Biochemist: This site poses an awkward chemical problem: a patch of leucines and aromatic rings, bordered by charged side chains. A binder has to cover the greasy part without stranding a charge. The target is the bacterial ribosomal silencing factor RsfS, and the binder is a nanobody.

Target sequence: MSSIAGAEPARPRRTVPATTDTHATALAAAREALKKKAADVVVLDLRALTGVCDYFIIATGRTDTQVRAIADQVEEGMKEQGQRVWHVEGHRSGRWVLLDFVDIVVHVFDPDARDLYQLEKLWRDAGREEIADD

Starting nanobody: QVQLQESGGGLVQAGGSLRLSCAASGSISSIPMQDWDRQAPGKQRELVATIFLPIFINYADSVKGRFTISRDNAKNTVYLQMNSLKPEDTAVYYCNAKLFDEDGDPADYWGQGTQVTVSS

Predicted structure:
Amino acid sequence: MSSIAGAEPARPRRTVPATTDTHATALAAAREALKKKAADVVVLDLRALTGVCDYFIIATGRTDTQVRAIADQVEEGMKEQGQRVWHVEGHRSGRWVLLDFVDIVVHVFDPDARDLYQLEKLWRDAGREEIADD
Amino acid sequence: QVQLQESGGGLVQAGGSLRLSCAASGSISSIPMQDWDRQAPGKQRELVATIFLPIFINYADSVKGRFTISRDNAKNTVYLQMNSLKPEDTAVYYCNAKLFDEDGDPADYWGQGTQVTVSS
């Protein structure tokens, strides 16, 4: 049976990995966000907490335009590395863009949205890794 | 200009089940995050379950395995299926929606609550 959360989405989870290292995938996505100068980029390790995905990547853009630019860069850069996005939510508004790559999920917030939703606090038991430029 | 209306509460014997609904209406494009909270007499309000885009869910430890949150986006309705109910689950249950309003400002809406009473 899947996660303690109880819900079983129709969303695919790989039973046989096509890639070898989802942490490396998470770091690649974080680096793509940094190419558009995302701020406060963090990786949350959810593997012990839920079966829905392995990692969250959370990043901040200062404006709706930058949030969209960060999200676009992540999607295109990951696609060039063979990682196609499964679902995108919120791109038009540029306040909270969610890019679901199944094994990892990227969240790009503006500052007010990041403060409102506080995903890091919701998932405070996750391992946390800050990703700096360089 | 969003209104949340809970329903589905009532009296049930221990071990029973209830399904709560929270219907959202008004000027809504999407609701990225919705919660169920509860408040028992003499206790502080506590978070029970959270659902946020697109399918991410979190539960309080006290309800894991017994409660299930779900959402019907076409109806702007979130549900809380409560199974194996215990007297300790007796509370007023509130739904919450976190969104940005038409002006782009952060907004946090609450329903009026629905009473759940679990008898021994």

What are we judging it on?

Structural biologist: Every structure and binding outcome here is computed, and none is measured. Numbering runs sequentially along each chain, with no antibody scheme. In the starting model, the nanobody's CDR1 lies against target W96, Y117 and L122, CDR2 covers strand residues including target F56, L98 and V105, and CDR3 meets target R95, L116 and Y117. Each step mutates the best design so far, the reference, and is compared with it.

Biochemist: The first step is P106W, in CDR3. Is that variant predicted to bind worse than the reference?

Structural biologist: Yes, worse. The binder's proline rests on target L116, and with tryptophan the model finds no reliable placement for the nanobody. Proline is compact and restrains the backbone, so a large indole may crowd the helix or loosen the loop. P106 stays.

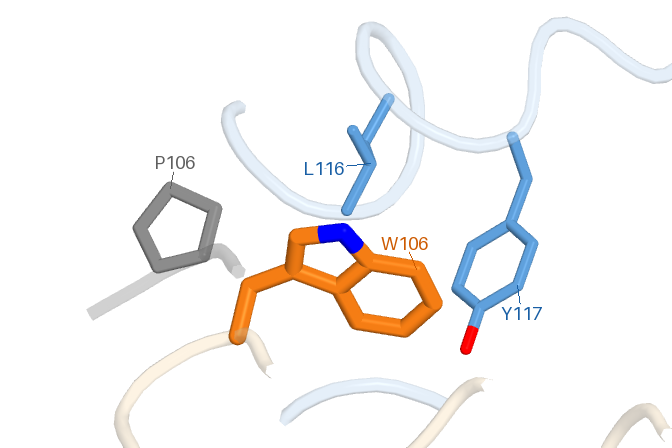
The P106W mutation beside target L116 and Y117, with the old side chain gray, the new one orange and target residues blue. These views use one predicted model apiece and draw its polar contacts as dashes; the text follows the consensus of the predictions, so the two can differ.

Biochemist: Is predicted binding impaired by F52Q, in CDR2?

Structural biologist: Not at all; it's enhanced. The phenylalanine touches target F56, W96, H107 and L119, while glutamine keeps only W96. But the nanobody shifts, and its F100 gains contact with target D112. My inference is that the ring is too bulky to let the rest of the interface settle. F52Q enters the reference.

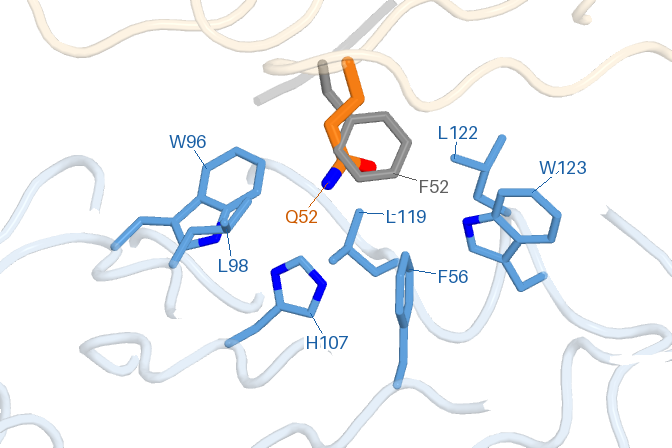
The F52Q mutation among target F56, W96, L98, H107, L119, L122 and W123.

Biochemist: Is modelled binding diminished in the F100Y variant, in CDR3?

Structural biologist: Yes, diminished. The binder's phenylalanine nestles among target R95, D112, A113 and L116. Tyrosine keeps R95 and A113 and picks up Y117, but loses D112 and L116. The added hydroxyl needs room and a hydrogen-bond partner, and it may displace the ring from its seat. We keep F100.

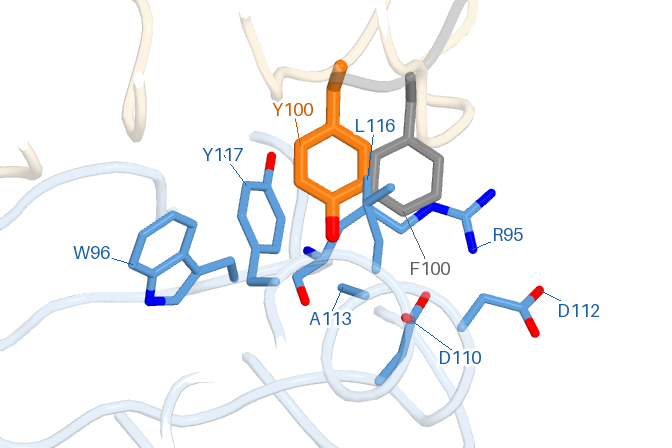
The F100Y mutation with target R95, W96, D112, A113, L116 and Y117.

Biochemist: Is P32D, in CDR1, predicted to strengthen or weaken binding?

Structural biologist: To weaken it. The proline lies against target W96 and Y117, and aspartate holds only W96. The nanobody moves: its F56 gains target T50 but loses V105, its I55 leaves target V52, and its F100 leaves D112. Aromatic faces suit a proline ring, whereas a carboxylate is probably costly to bury there. P32 remains.

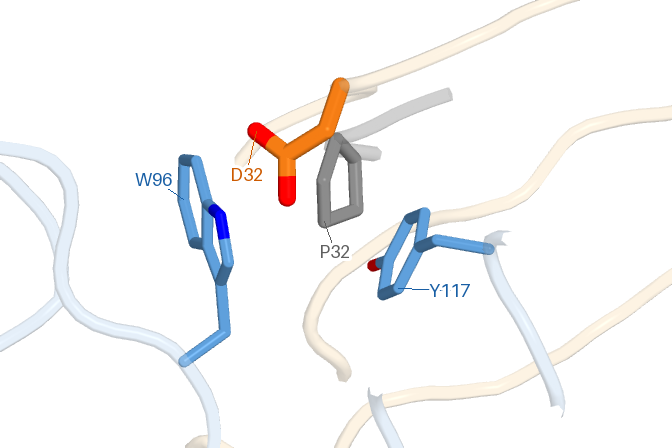
The P32D mutation next to target W96 and Y117.

Biochemist: Is the N58A variant, in CDR2, expected to bind worse than the reference?

Structural biologist: Yes, worse. Asparagine touches target L122 and W123, while alanine makes no lasting contact. The pose changes too. Binder F100 trades target D112 and L116 for W96, binder P106 meets A113, and binder D105 forms a salt bridge with R95, yet these gains don't compensate. A methyl group seems too short to secure this edge, so N58 stays.

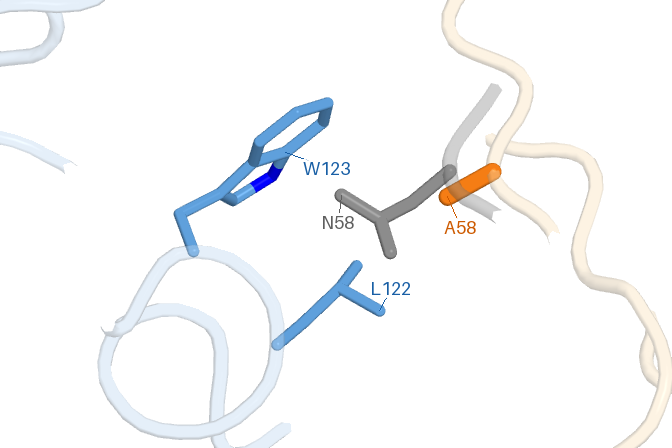
The N58A mutation near target L122 and W123.

Biochemist: Next come I31L and M33R in CDR1, together with I57T in CDR2. Is predicted binding impaired by the combination?

Structural biologist: No, it's enhanced. Binder position 31 has no persistent contact before or after, and position 57 only grazes target W123 either way. Methionine 33 lies against target Y117, and arginine keeps that contact while hydrogen bonding to the Y117 backbone. A long chain with a donor at its tip suits a ring beside a carbonyl. That is a plausible explanation, but the mutations arrive together, so none can claim the credit alone. All three carry forward.

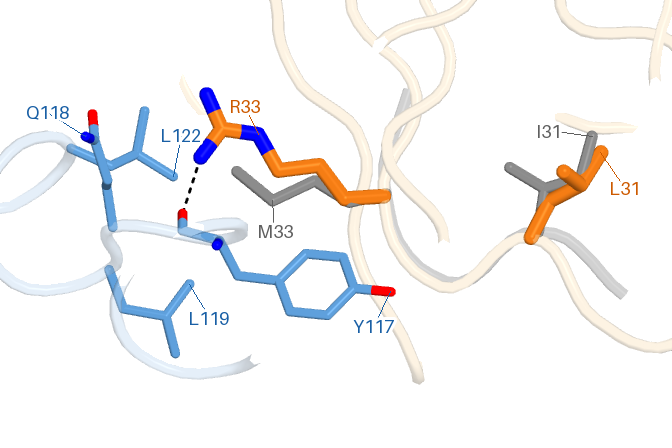
The M33R and I31L mutations, with target Y117, Q118, L119 and L122.

Biochemist: Is modelled binding diminished in the P106L variant, back in CDR3?

Structural biologist: Yes, greatly. The proline's contact with target L116 gives way to a complex with no dependable arrangement. Leucine and tryptophan are both hydrophobic, so greasiness evidently isn't enough. I infer that proline's small size or backbone restraint matters. The reference is unchanged.

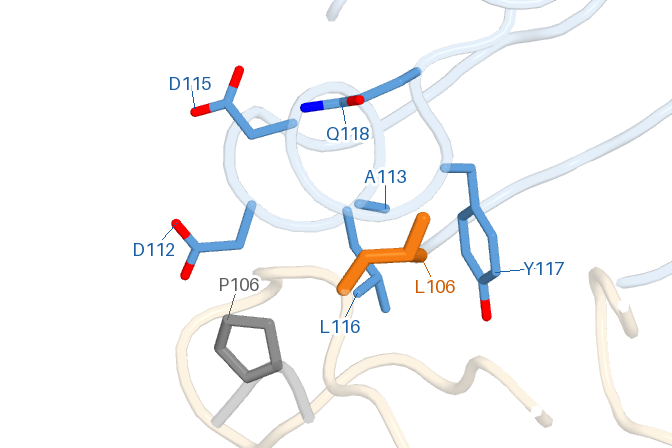
The P106L variant laid onto the earlier design's pose, with target D112, A113, D115, L116, Y117 and Q118.

Biochemist: Is I55R, in CDR2, predicted to strengthen or weaken binding?

Structural biologist: Neither; it stays about the same. Isoleucine touches target R11 and V52, and arginine retains only R11. These are loop residues, perhaps exposed enough for water to soften the meeting of two positive charges. With nothing gained, I55 stays.

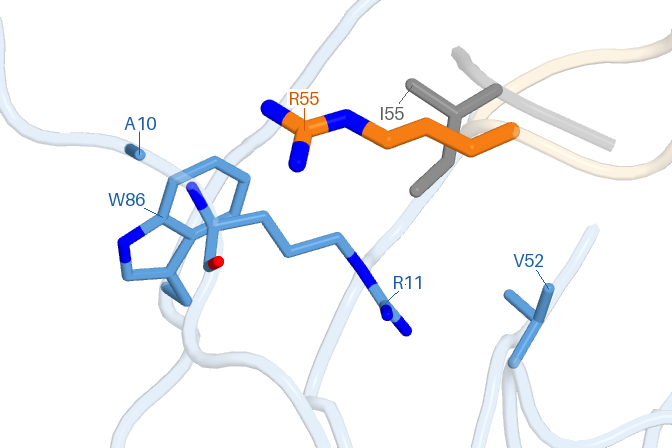
The I55R mutation with target A10, R11, V52 and W86.

Biochemist: Is the N58K variant predicted to bind worse than the reference?

Structural biologist: No, they're comparable. Lysine keeps the asparagine's contacts with target L122 and W123 and adds a hydrogen bond to the L122 backbone, while binder R33 also reaches L122. Lysine has the reach that alanine lacks, but the extra bond may only repay the cost of ordering a flexible chain. N58 is retained.

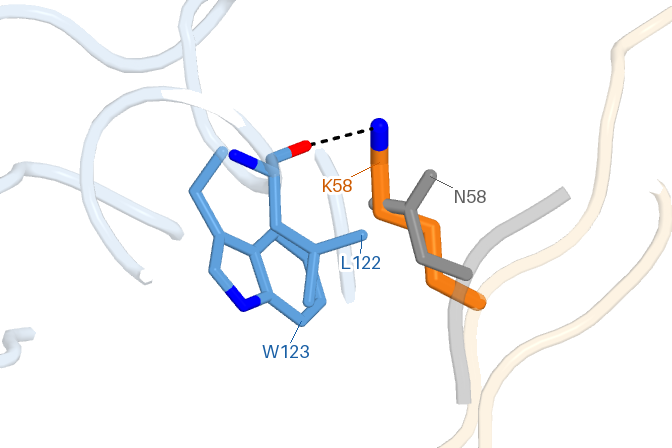
The N58K mutation beside target L122 and W123.

Biochemist: Is predicted binding impaired by Q52V, in CDR2?

Structural biologist: Not at all; it's enhanced. In the current reference, the glutamine only skims target F56, H107, L119, L122 and W123. Valine sits against target W96 and L119. Nearby, binder R33 gains L122, binder N58 swaps packing on L122 for a hydrogen bond to its backbone, and binder F56 loses target C53. Valine probably suits this hydrophobic spot because it has neither phenylalanine's bulk nor glutamine's polar amide. Q52V joins the reference.

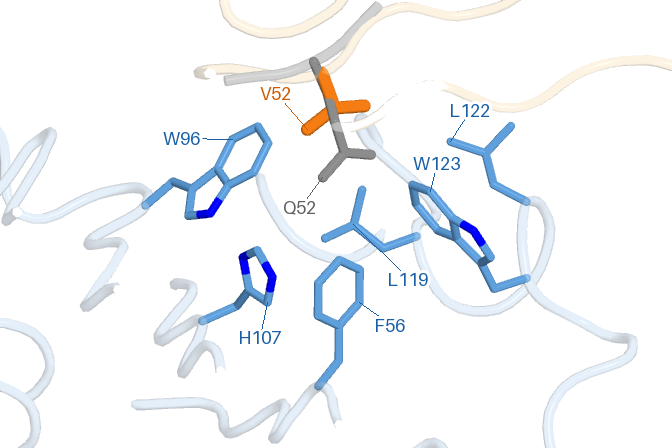
The Q52V mutation among target F56, W96, H107, L119, L122 and W123.

Biochemist: Is modelled binding diminished in the R33Q variant, in CDR1?

Structural biologist: Yes, sharply. Arginine lies along target Y117 and L122 and hydrogen bonds to the Y117 backbone. Glutamine still touches Y117 but loses both the bond and L122. It can donate hydrogen bonds too, so arginine's length or charge is the likely difference. This single mutation shows that R33 matters in this design, and it stays.

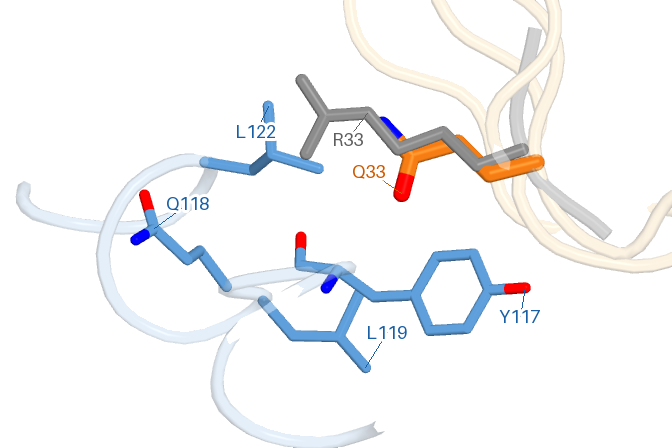
The R33Q mutation with target Y117, Q118, L119 and L122.

Biochemist: Now that the binder carries V52, is N58K predicted to strengthen or weaken binding?

Structural biologist: Neither; again it's about the same. Asparagine already bonds to the target's L122 backbone and touches W123. Lysine does both, and adds packing on L122 and a salt bridge with target D125, while binder R33 loses L122. That loss may offset the gain, and exposed salt bridges are often worth little. We keep N58.

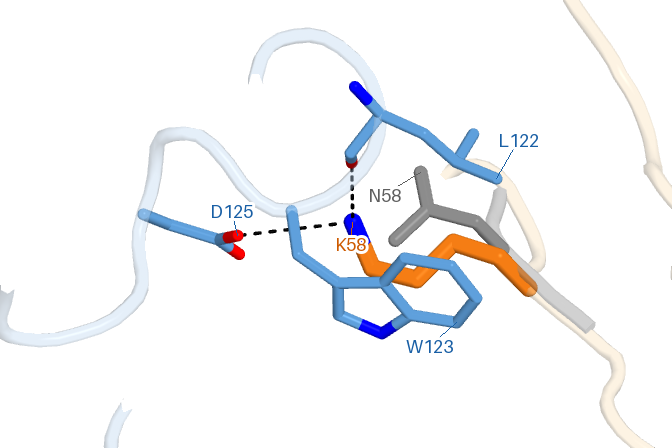
The N58K mutation with target L122, W123 and D125.

Biochemist: Is the S29P variant, in CDR1, expected to bind worse than the reference?

Structural biologist: No, they're comparable. Neither serine nor proline makes sustained contact with the target. The loop apparently tolerates a stiffer backbone here without profiting from it, and S29 remains.

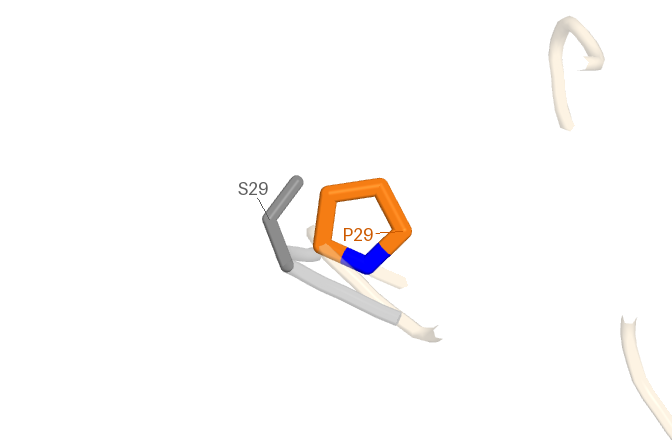
The S29P mutation, with no target residue close enough to be drawn.

Biochemist: Is predicted binding impaired by L99F, in CDR3?

Structural biologist: No, it's enhanced. Leucine and phenylalanine both merely brush target L116 and Y117. Binder K98 loses a backbone hydrogen bond with Y117, and framework D61 comes close to target D125, a like charge. These contacts don't explain the gain. The larger ring might support the loop, but that is conjecture. L99F carries forward.

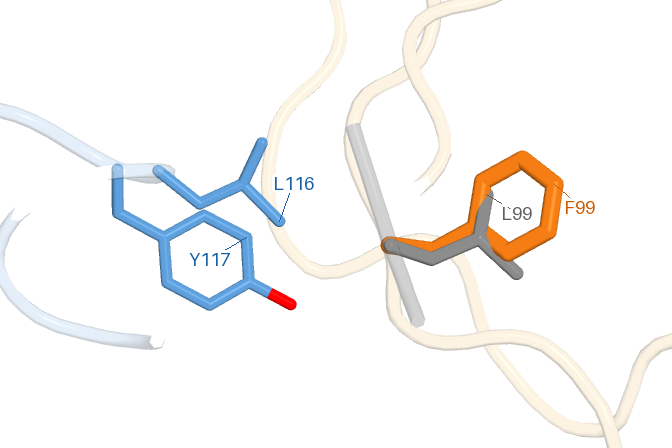
The L99F mutation near target L116 and Y117.

Biochemist: Is modelled binding diminished in the F100T variant, next door?

Structural biologist: Yes, severely. The binder's phenylalanine spans target R95, D112, A113, L116 and Y117, and with threonine no credible pose emerges. A short polar side chain presumably cannot fill that space. Together with the tyrosine result, this suggests a preference for a large, unsubstituted ring. F100 stays.

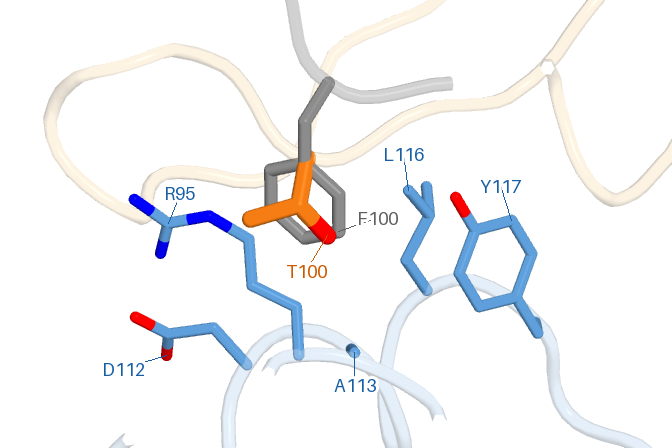
The F100T mutation with target R95, D112, A113, L116 and Y117.

Biochemist: Which design comes out best overall?

Structural biologist: The one carrying I31L, M33R, F52V, I57T and L99F. It is predicted to bind far better than the starting nanobody, and its modelled interface is well defined.

Final nanobody: QVQLQESGGGLVQAGGSLRLSCAASGSISSLPRQDWDRQAPGKQRELVATIVLPIFTNYADSVKGRFTISRDNAKNTVYLQMNSLKPEDTAVYYCNAKFFDEDGDPADYWGQGTQVTVSS

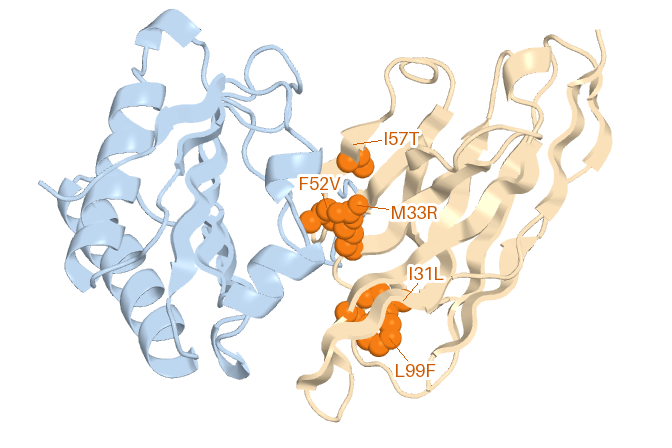
The whole final complex, with the target pale blue, the binder pale orange and side chains that differ from the start as orange spheres.

Biochemist: So what does this target want from a binder?

Structural biologist: The predictions favor close-fitting hydrophobic groups, with hydrogen bonds to the target's backbone alongside. On the binder, that means phenylalanine at 100 between target R95 and the helix bearing L116, proline at 106 against L116, and proline at 32 against W96 and Y117. Position 52 does best with a small hydrophobe facing W96 and L119. Arginine at 33 reaches the Y117 backbone, and asparagine or lysine at 58 reaches that of L122. Phenylalanine is favored at 99 for unclear reasons. Binder F56 covers target V52, F56, V105 and W123, though no mutation tests it, while positions 29 and 55 tolerate the changes tried.

The predictions argue against bulky replacements at 106, a large ring at 52, a carboxylate at 32, shorter side chains at 33 or 58, and tyrosine or threonine at 100. They give no reward for extra positive charge at 55 or 58, even when it makes a salt bridge.